# Minibinder design against a carrier domain-containing protein

The target is a carrier domain-containing protein from unclassified Candidatus Omnitrophota.

Target sequence: MNREKILTVIMDFLEKRGKLPEDKKKIFSYRYLETGHIDSFGMIQLIMSLEDEFGIELQPEHLENLEGLSTVGGLVDLVETRVKAKR

Starting binder sequence: SSREEREAERRRRFVRSREFRKLKDIFRSLAEKVSDDDEEARRRVRDIRAMIQEFIRKAENGEFKNPHDFLRSYLRIRFKIRQLRRLIKKKQ

Co-folded model of the target and the binder:
């Protein structure tokens, strides 16, 4: 299942740049941009890492629901959707 | 707010970065390959050039309001450059 690998990649990226919530049950709702965990540059780097790792290319229209992208869980959902769509 | 100031500074750093320069260099190389009689490709080159100029201007002047608009603008430029590359390779 790709969801666990996707989450791991995101968490590894975030851990290298700041402290994650201690309560793992709250990771999916964690707002990594609004908290300042990473900045706009960091977000571009995270997107590129996910594209490289999972062989996908995120397009502007895939980012139309930016509110959903503001949490770790929302980003996992987006990447999973794109991975499933590329088959 | 000081968070908004840090974001603006980091966006300025990004548009001055080697990473963004590489993307601009790819675009410039593609634009040089476009035939004068290929109206579609010439229009795409003009549109992309304008998008890049506006993106840089907004970043330098602190005019992006949030990280999502910045990301979306960047990805749109990247997407258009990749579309142009595919169009040019198809004709070669």
């Amino acid at each position: 299942m790709n969801r666990e690998k996707i989450l791991t990649v995101i968490m590894d990226f975030l851990e290298k740049r700041g402290k994650l919530p201690e309560d793992k049950k709250k990771i999916f709702s964690y707002r990594y941009l609004e908290t300042g965990h990473i900045d706009s540059f960091g977000m571009i780097q995270l997107i590129m890492s996910l594209e490289d790792e999972f062989g996908i290319e995120l397009q502007p229209e895939h980012l139309e629901n930016l509110e959903g992208l503001s949490t770790v869980g929302g980003l996992v959902d987006l990447v999973e959707t794109r991975v499933k769509a590329k088959r | 707010s000081s968070r908004e100031e840090r974001e603006a500074e980091r966006r300025r750093r990004f548009v001055r970065s080697r990473e963004f320069r590489k993307l601009k260099d790819i675009f410039r190389s593609l634009a040089e390959k476009v035939s004068d009689d290929d109206e579609e490709a010439r229009r795409r080159v003009r549109d992309i050039r304008a998008m890049i100029q506006e993106f840089i201007r907004k970043a330098e002047n602190g005019e992006f309001k949030n990280p999502h608009d910045f990301l979306r603008s960047y990805l749109r430029i990247r997407f258009k450059i990749r579309q142009l590359r595919r169009l040019i390779k198809k004709k070669q």

All structures and binding effects described here are computed predictions, not measurements.

## 1. R76V

With R76V, predicted affinity is much higher. Arg76, on the binder's fourth helix, only grazes target Pro60, whereas valine packs against it. A compact nonpolar group probably suits the proline ring better than a long, charged one. The mutation is carried forward.

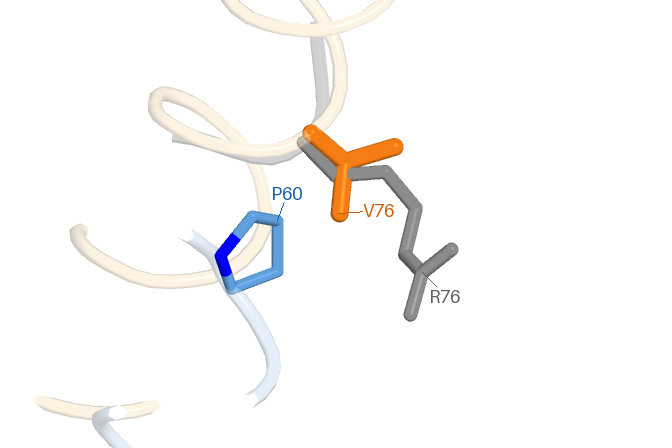
R76V beside target Pro60, with the old side chain gray, the new one orange and target residues blue. Here and below, any dashes link polar atoms that lie close in one sampled model; some don't hold up in repeat predictions, and the text doesn't count them.

## 2. F79Y

F79Y falls far behind the best design so far in the prediction. Both rings pack on target Gln59 and Pro60, although binder Ser17 loses touch with target Phe41. The added hydroxyl may be hard to accommodate, but the contacts do not explain so large a drop.

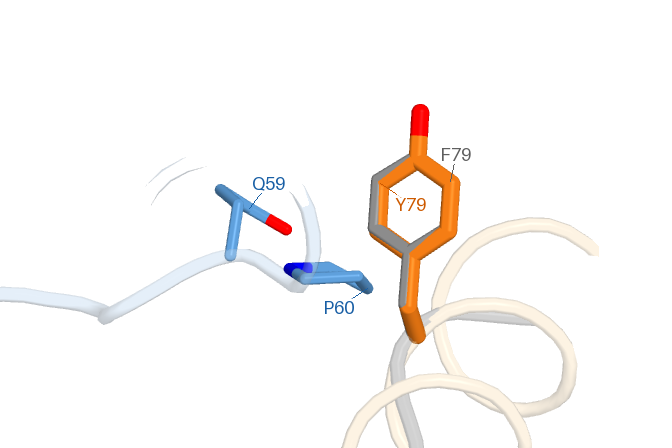
F79Y with target Gln59 and Pro60.

## 3. F70V

F70V is expected to hurt binding. Phe70, on the fourth helix, spans target Ser40 and Ile44, while valine reaches only Ser40, apparently too short to cover the hydrophobic isoleucine. Arg3 and Glu7, on the binder's first helix, also lose hydrogen bonds to the target backbone.

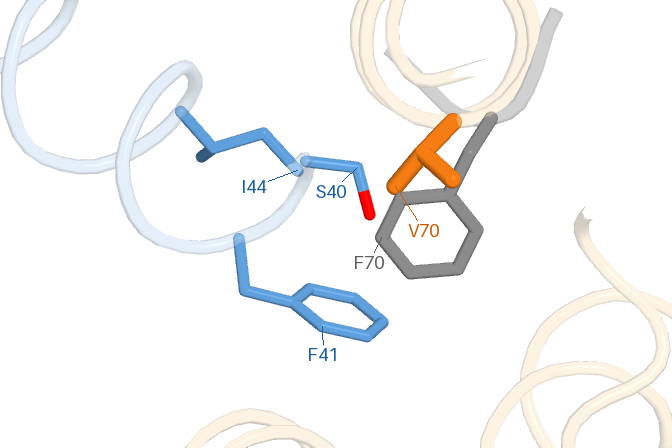
F70V with target Ser40, Phe41 and Ile44.

## 4. R78K

R78K is predicted to diminish binding sharply. Arg78 forms a salt bridge with target Glu51 and a hydrogen bond to the backbone of target Leu58. Lysine keeps only the salt bridge, suggesting that arginine's broad guanidinium group is needed to serve both partners.

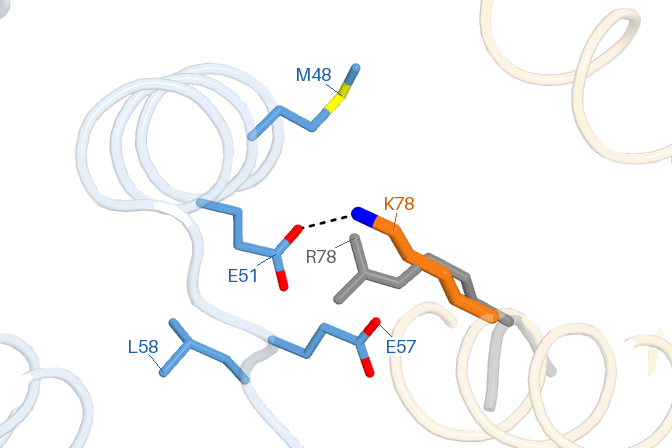
R78K with target Met48, Glu51, Glu57 and Leu58.

## 5. P67L

P67L comes out ahead in the prediction. Like proline, leucine packs on target Leu33 and Ser40. The new contacts lie elsewhere: binder Arg13 meets target Phe41, and binder Glu19 reaches target Gln45 and Met48. Replacing the rigid proline on the fourth helix may let the binder settle differently. Leu67 joins Val76 in the best design so far.

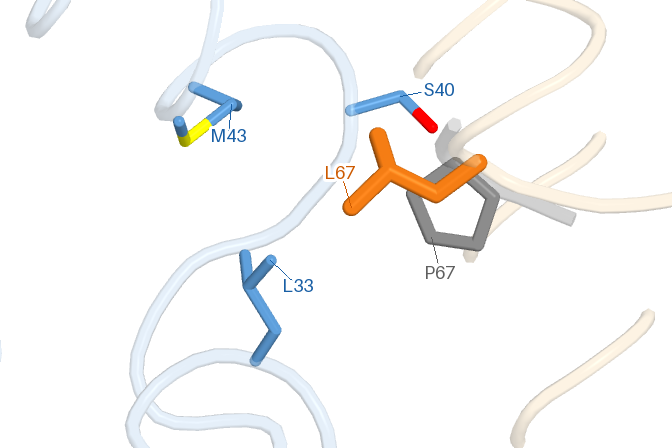
P67L with target Leu33, Ser40 and Met43.

## 6. L67Y and F79W

Predicted affinity is lower with L67Y and F79W together. Tyr67 keeps target Leu33 but loses Ser40, and Trp79 keeps target Pro60 but loses Gln59. Both larger rings may fit less well, though their effects cannot be separated. A new salt bridge from binder Arg86 to target Glu57 does not compensate.

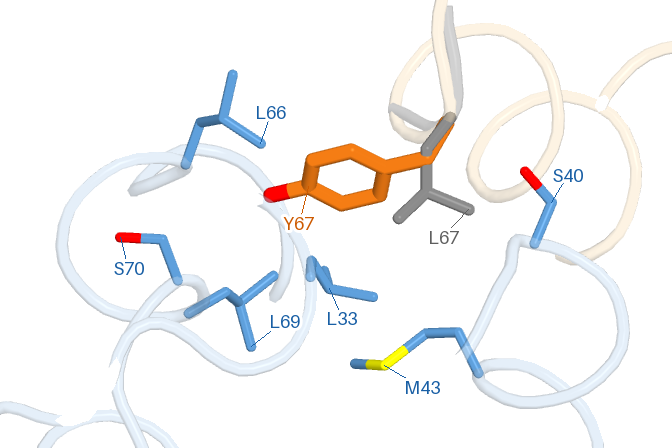
L67Y with target Leu33, Ser40, Met43, Leu66, Leu69 and Ser70.

## 7. F14L

F14L is expected to hurt binding badly. Leucine still touches target Phe41 and Ile44 from the first helix, but binder Arg13 and Ser17 lose Phe41, and binder Glu19 loses its hydrogen bond to target Gln45. The broad phenyl ring probably supports packing across this whole patch.

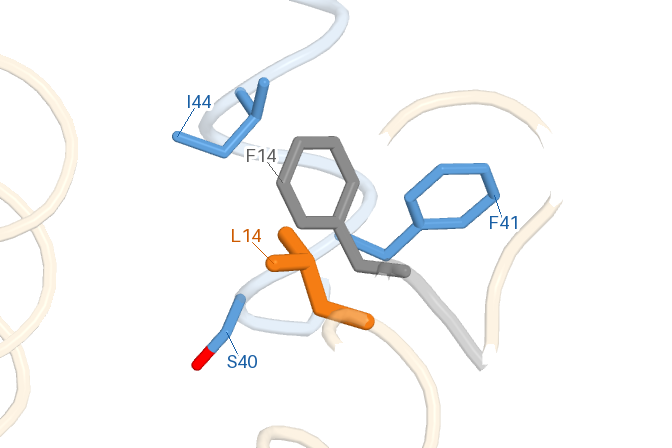
F14L with target Ser40, Phe41 and Ile44.

## 8. R3K and L75D

Combining R3K with L75D leaves the design far behind in the prediction. Previously, Arg3 hydrogen-bonds to the backbone of target Leu33 and Glu34, and Leu75 packs on target Pro60 and Leu63. The mutant cannot be placed reliably, so its contacts are unknown. Burying aspartate against nonpolar residues is a plausible cost, but either mutation could be responsible.

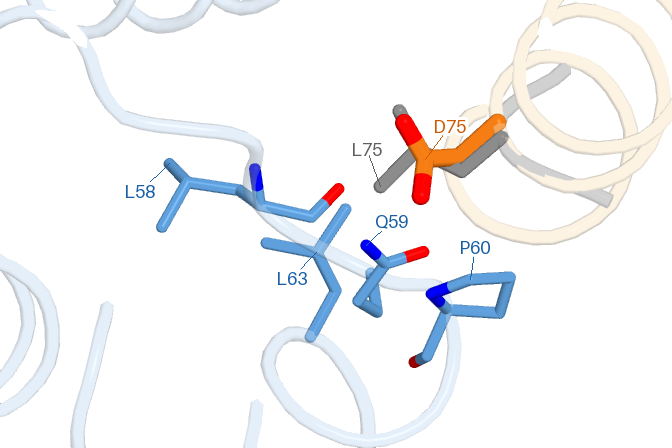
L75D with target Leu58, Gln59, Pro60 and Leu63.

## 9. R13Y

R13Y leaves predicted affinity essentially unchanged. Tyrosine packs on target Phe41 just as arginine does, so this first-helix position seems to need neither the charge nor a ring. Arg13 stays.

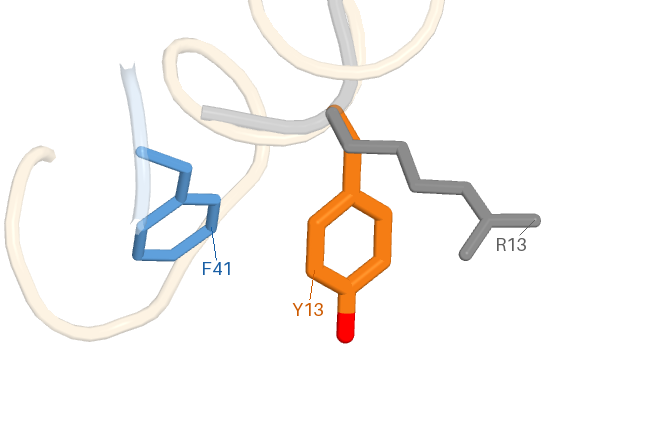
R13Y with target Phe41.

## 10. R78Y

R78Y is predicted to diminish binding greatly. Tyrosine packs on target Ile44, giving up both the Glu51 salt bridge and the hydrogen bond to the Leu58 backbone. The binder shifts, and its Arg3 and Glu7 lose backbone hydrogen bonds to the target. As with lysine, the result suggests that arginine's polar links are hard to replace.

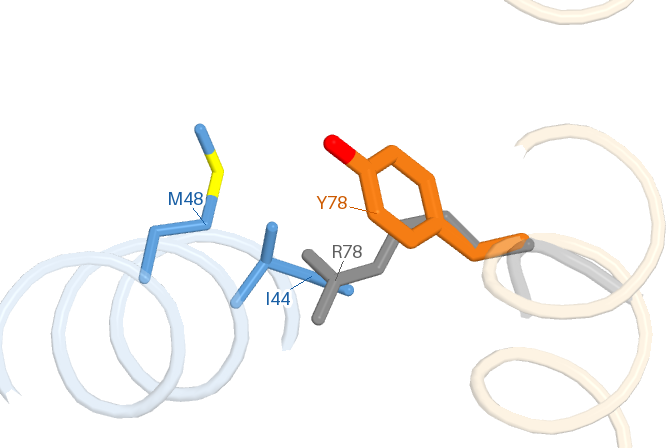
R78Y with target Ile44 and Met48, the old binder laid onto the new pose.

## 11. F14Y and E19F

With F14Y and E19F, predicted affinity is far lower. Tyr14 has no stable contact with the target, where phenylalanine covers Phe41 and Ile44. Phe19, on the second helix, now packs on those residues but gives up glutamate's contacts with target Gln45 and Met48. Binder Arg3 and Glu7 also lose hydrogen bonds. The new rings may compete for one patch, although neither mutation is tested alone.

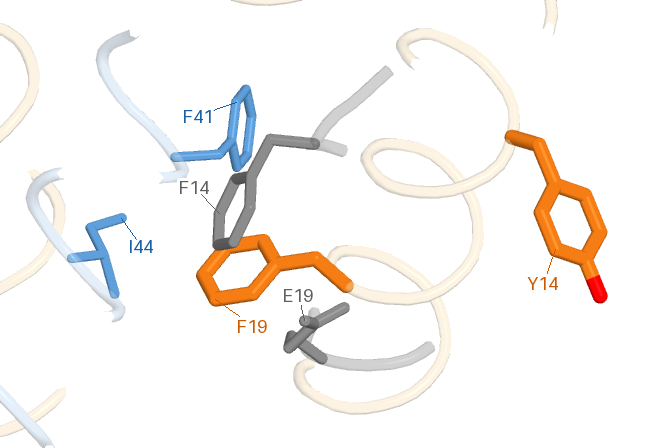
E19F and F14Y with target Phe41 and Ile44, the old binder laid onto the new pose.

## 12. R3Q

The prediction puts R3Q well behind the best design so far. Arg3 hydrogen-bonds to the backbone of target Leu33 and Glu34, while glutamine makes no lasting contact. The shorter, neutral side chain probably cannot secure this end of the first helix.

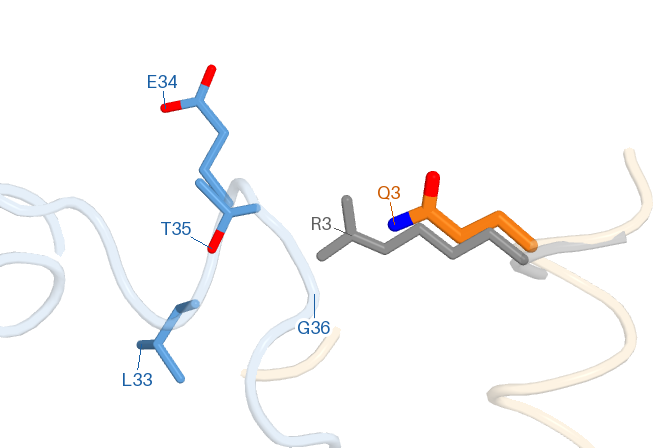
R3Q with target Leu33, Glu34, Thr35 and Gly36.

## 13. L67V and R72Y

Together, L67V and R72Y are predicted to boost binding. Val67 keeps target Leu33 and Ser40 and adds Met43. Position 72, also on the fourth helix, trades a salt bridge with target Glu64 for packing on Pro60. The added nonpolar contact may outweigh the lost charge pair and binder Leu71's lost contact with target Ile44. Neither mutation can be credited alone, and both are carried forward.

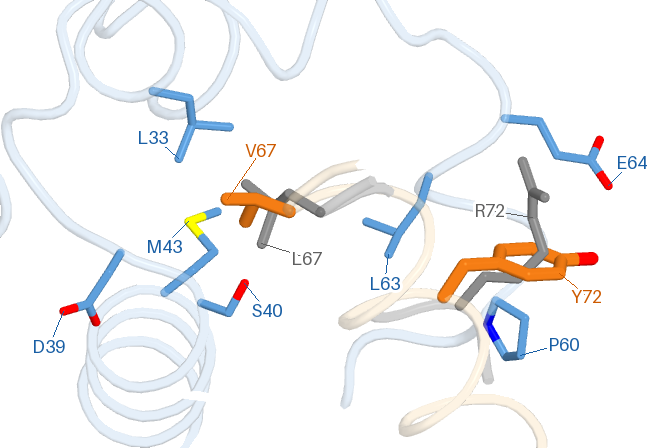
L67V and R72Y with target Leu33, Asp39, Ser40, Met43, Pro60, Leu63 and Glu64.

## 14. L71Y and L75R

The pairing of L71Y and L75R is expected to hurt considerably. Tyr71 keeps target Met43, Ile47 and Leu63 and adds Ile44. Arg75 keeps target Leu63 and leaves Pro60, reaching instead for Glu51 and the Leu58 backbone, the partners of binder Arg78. Meanwhile binder Arg10, Arg11 and Arg13 lose packing around target Ser40 and Phe41. Extra bulk or charge in the hydrophobic center may disturb the fit, despite the new contacts.

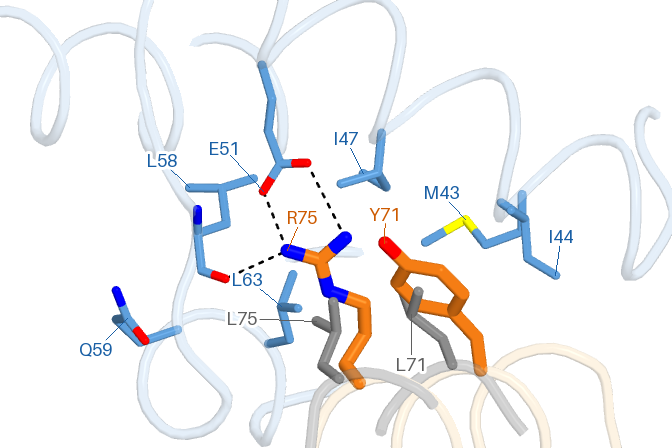
L71Y and L75R with target Met43, Ile44, Ile47, Glu51, Leu58, Gln59 and Leu63.

## 15. E7Y

Predicted affinity is much lower with E7Y. Glu7 packs on target Asp39 and hydrogen-bonds to both the backbone and side chain of target Ser40. Tyrosine retains only the packing, and binder Arg3, Arg11 and Arg13 lose contacts too. A carboxylate likely suits the start of this target helix, where backbone amides are exposed.

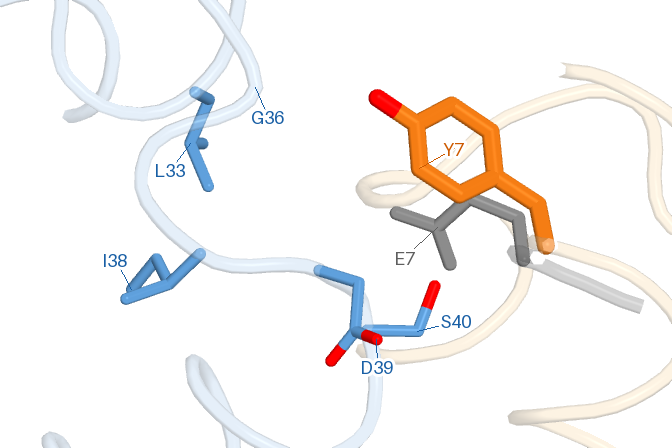
E7Y with target Leu33, Gly36, Ile38, Asp39 and Ser40.

## 16. E7K

E7K comes out far behind in the prediction. Although lysine might seem a natural partner for target Asp39, it makes no persistent contact and loses the Ser40 hydrogen bonds. Accepting those bonds appears to matter more than complementing the nearby charge.

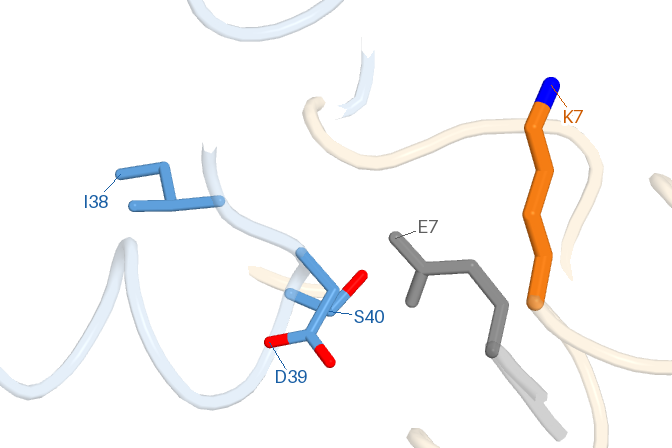
E7K with target Ile38, Asp39 and Ser40.

## 17. R13F and Y74F

R13F with Y74F makes little difference to predicted binding. Phe13 packs on target Phe41 as arginine does. Phe74, on the fourth helix, keeps target Ile44 and adds Met48, and binder Leu71 regains Ile44. The extra packing brings no clear benefit, so neither mutation is kept.

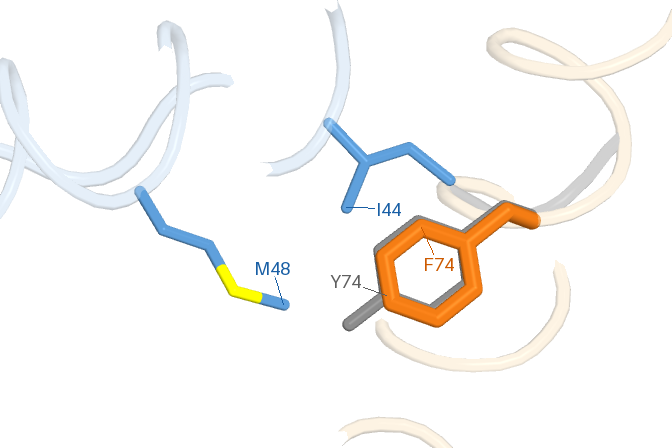
Y74F with target Ile44 and Met48.

## What the predictions favor

The best design overall is design 13, which carries P67V, R72Y and R76V. Its predicted affinity is much higher than that of the starting binder, and its interface is modelled with confidence.

Final binder sequence: SSREEREAERRRRFVRSREFRKLKDIFRSLAEKVSDDDEEARRRVRDIRAMIQEFIRKAENGEFKNVHDFLYSYLVIRFKIRQLRRLIKKKQ

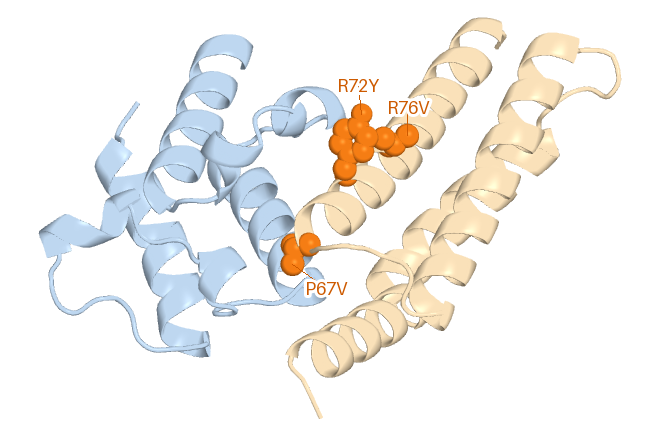
The final complex, with the target pale blue, the binder pale orange and side chains that differ from the start as orange spheres.

The predictions favor a nonpolar center held in place by specific polar links. On the binder, Phe14 and Phe70 cover the target's Phe41 and Ile44 patch, and both do better than smaller replacements. Binder Leu71 and Leu75 pack around target Leu63, while a modest aliphatic side chain at binder position 67 suits target Leu33, Ser40 and Met43. Target Pro60 is surrounded by binder Tyr72, Leu75, Val76 and Phe79, with valine at 76 giving the clearest single gain.

The favored polar anchors on the binder are Arg3 for the target backbone around Glu34, Glu7 for target Ser40, and Arg78 for target Glu51 and the Leu58 backbone. Binder position 13 tolerates aromatic residues, and position 74 appears to accept phenylalanine.

The predictions argue against replacing those anchors, shrinking Phe14 or Phe70, or adding a hydroxyl to Phe79. Charge at binder position 75 and larger rings at 14, 67, 71 or 79 also look unfavorable, though that evidence comes mostly from paired mutations.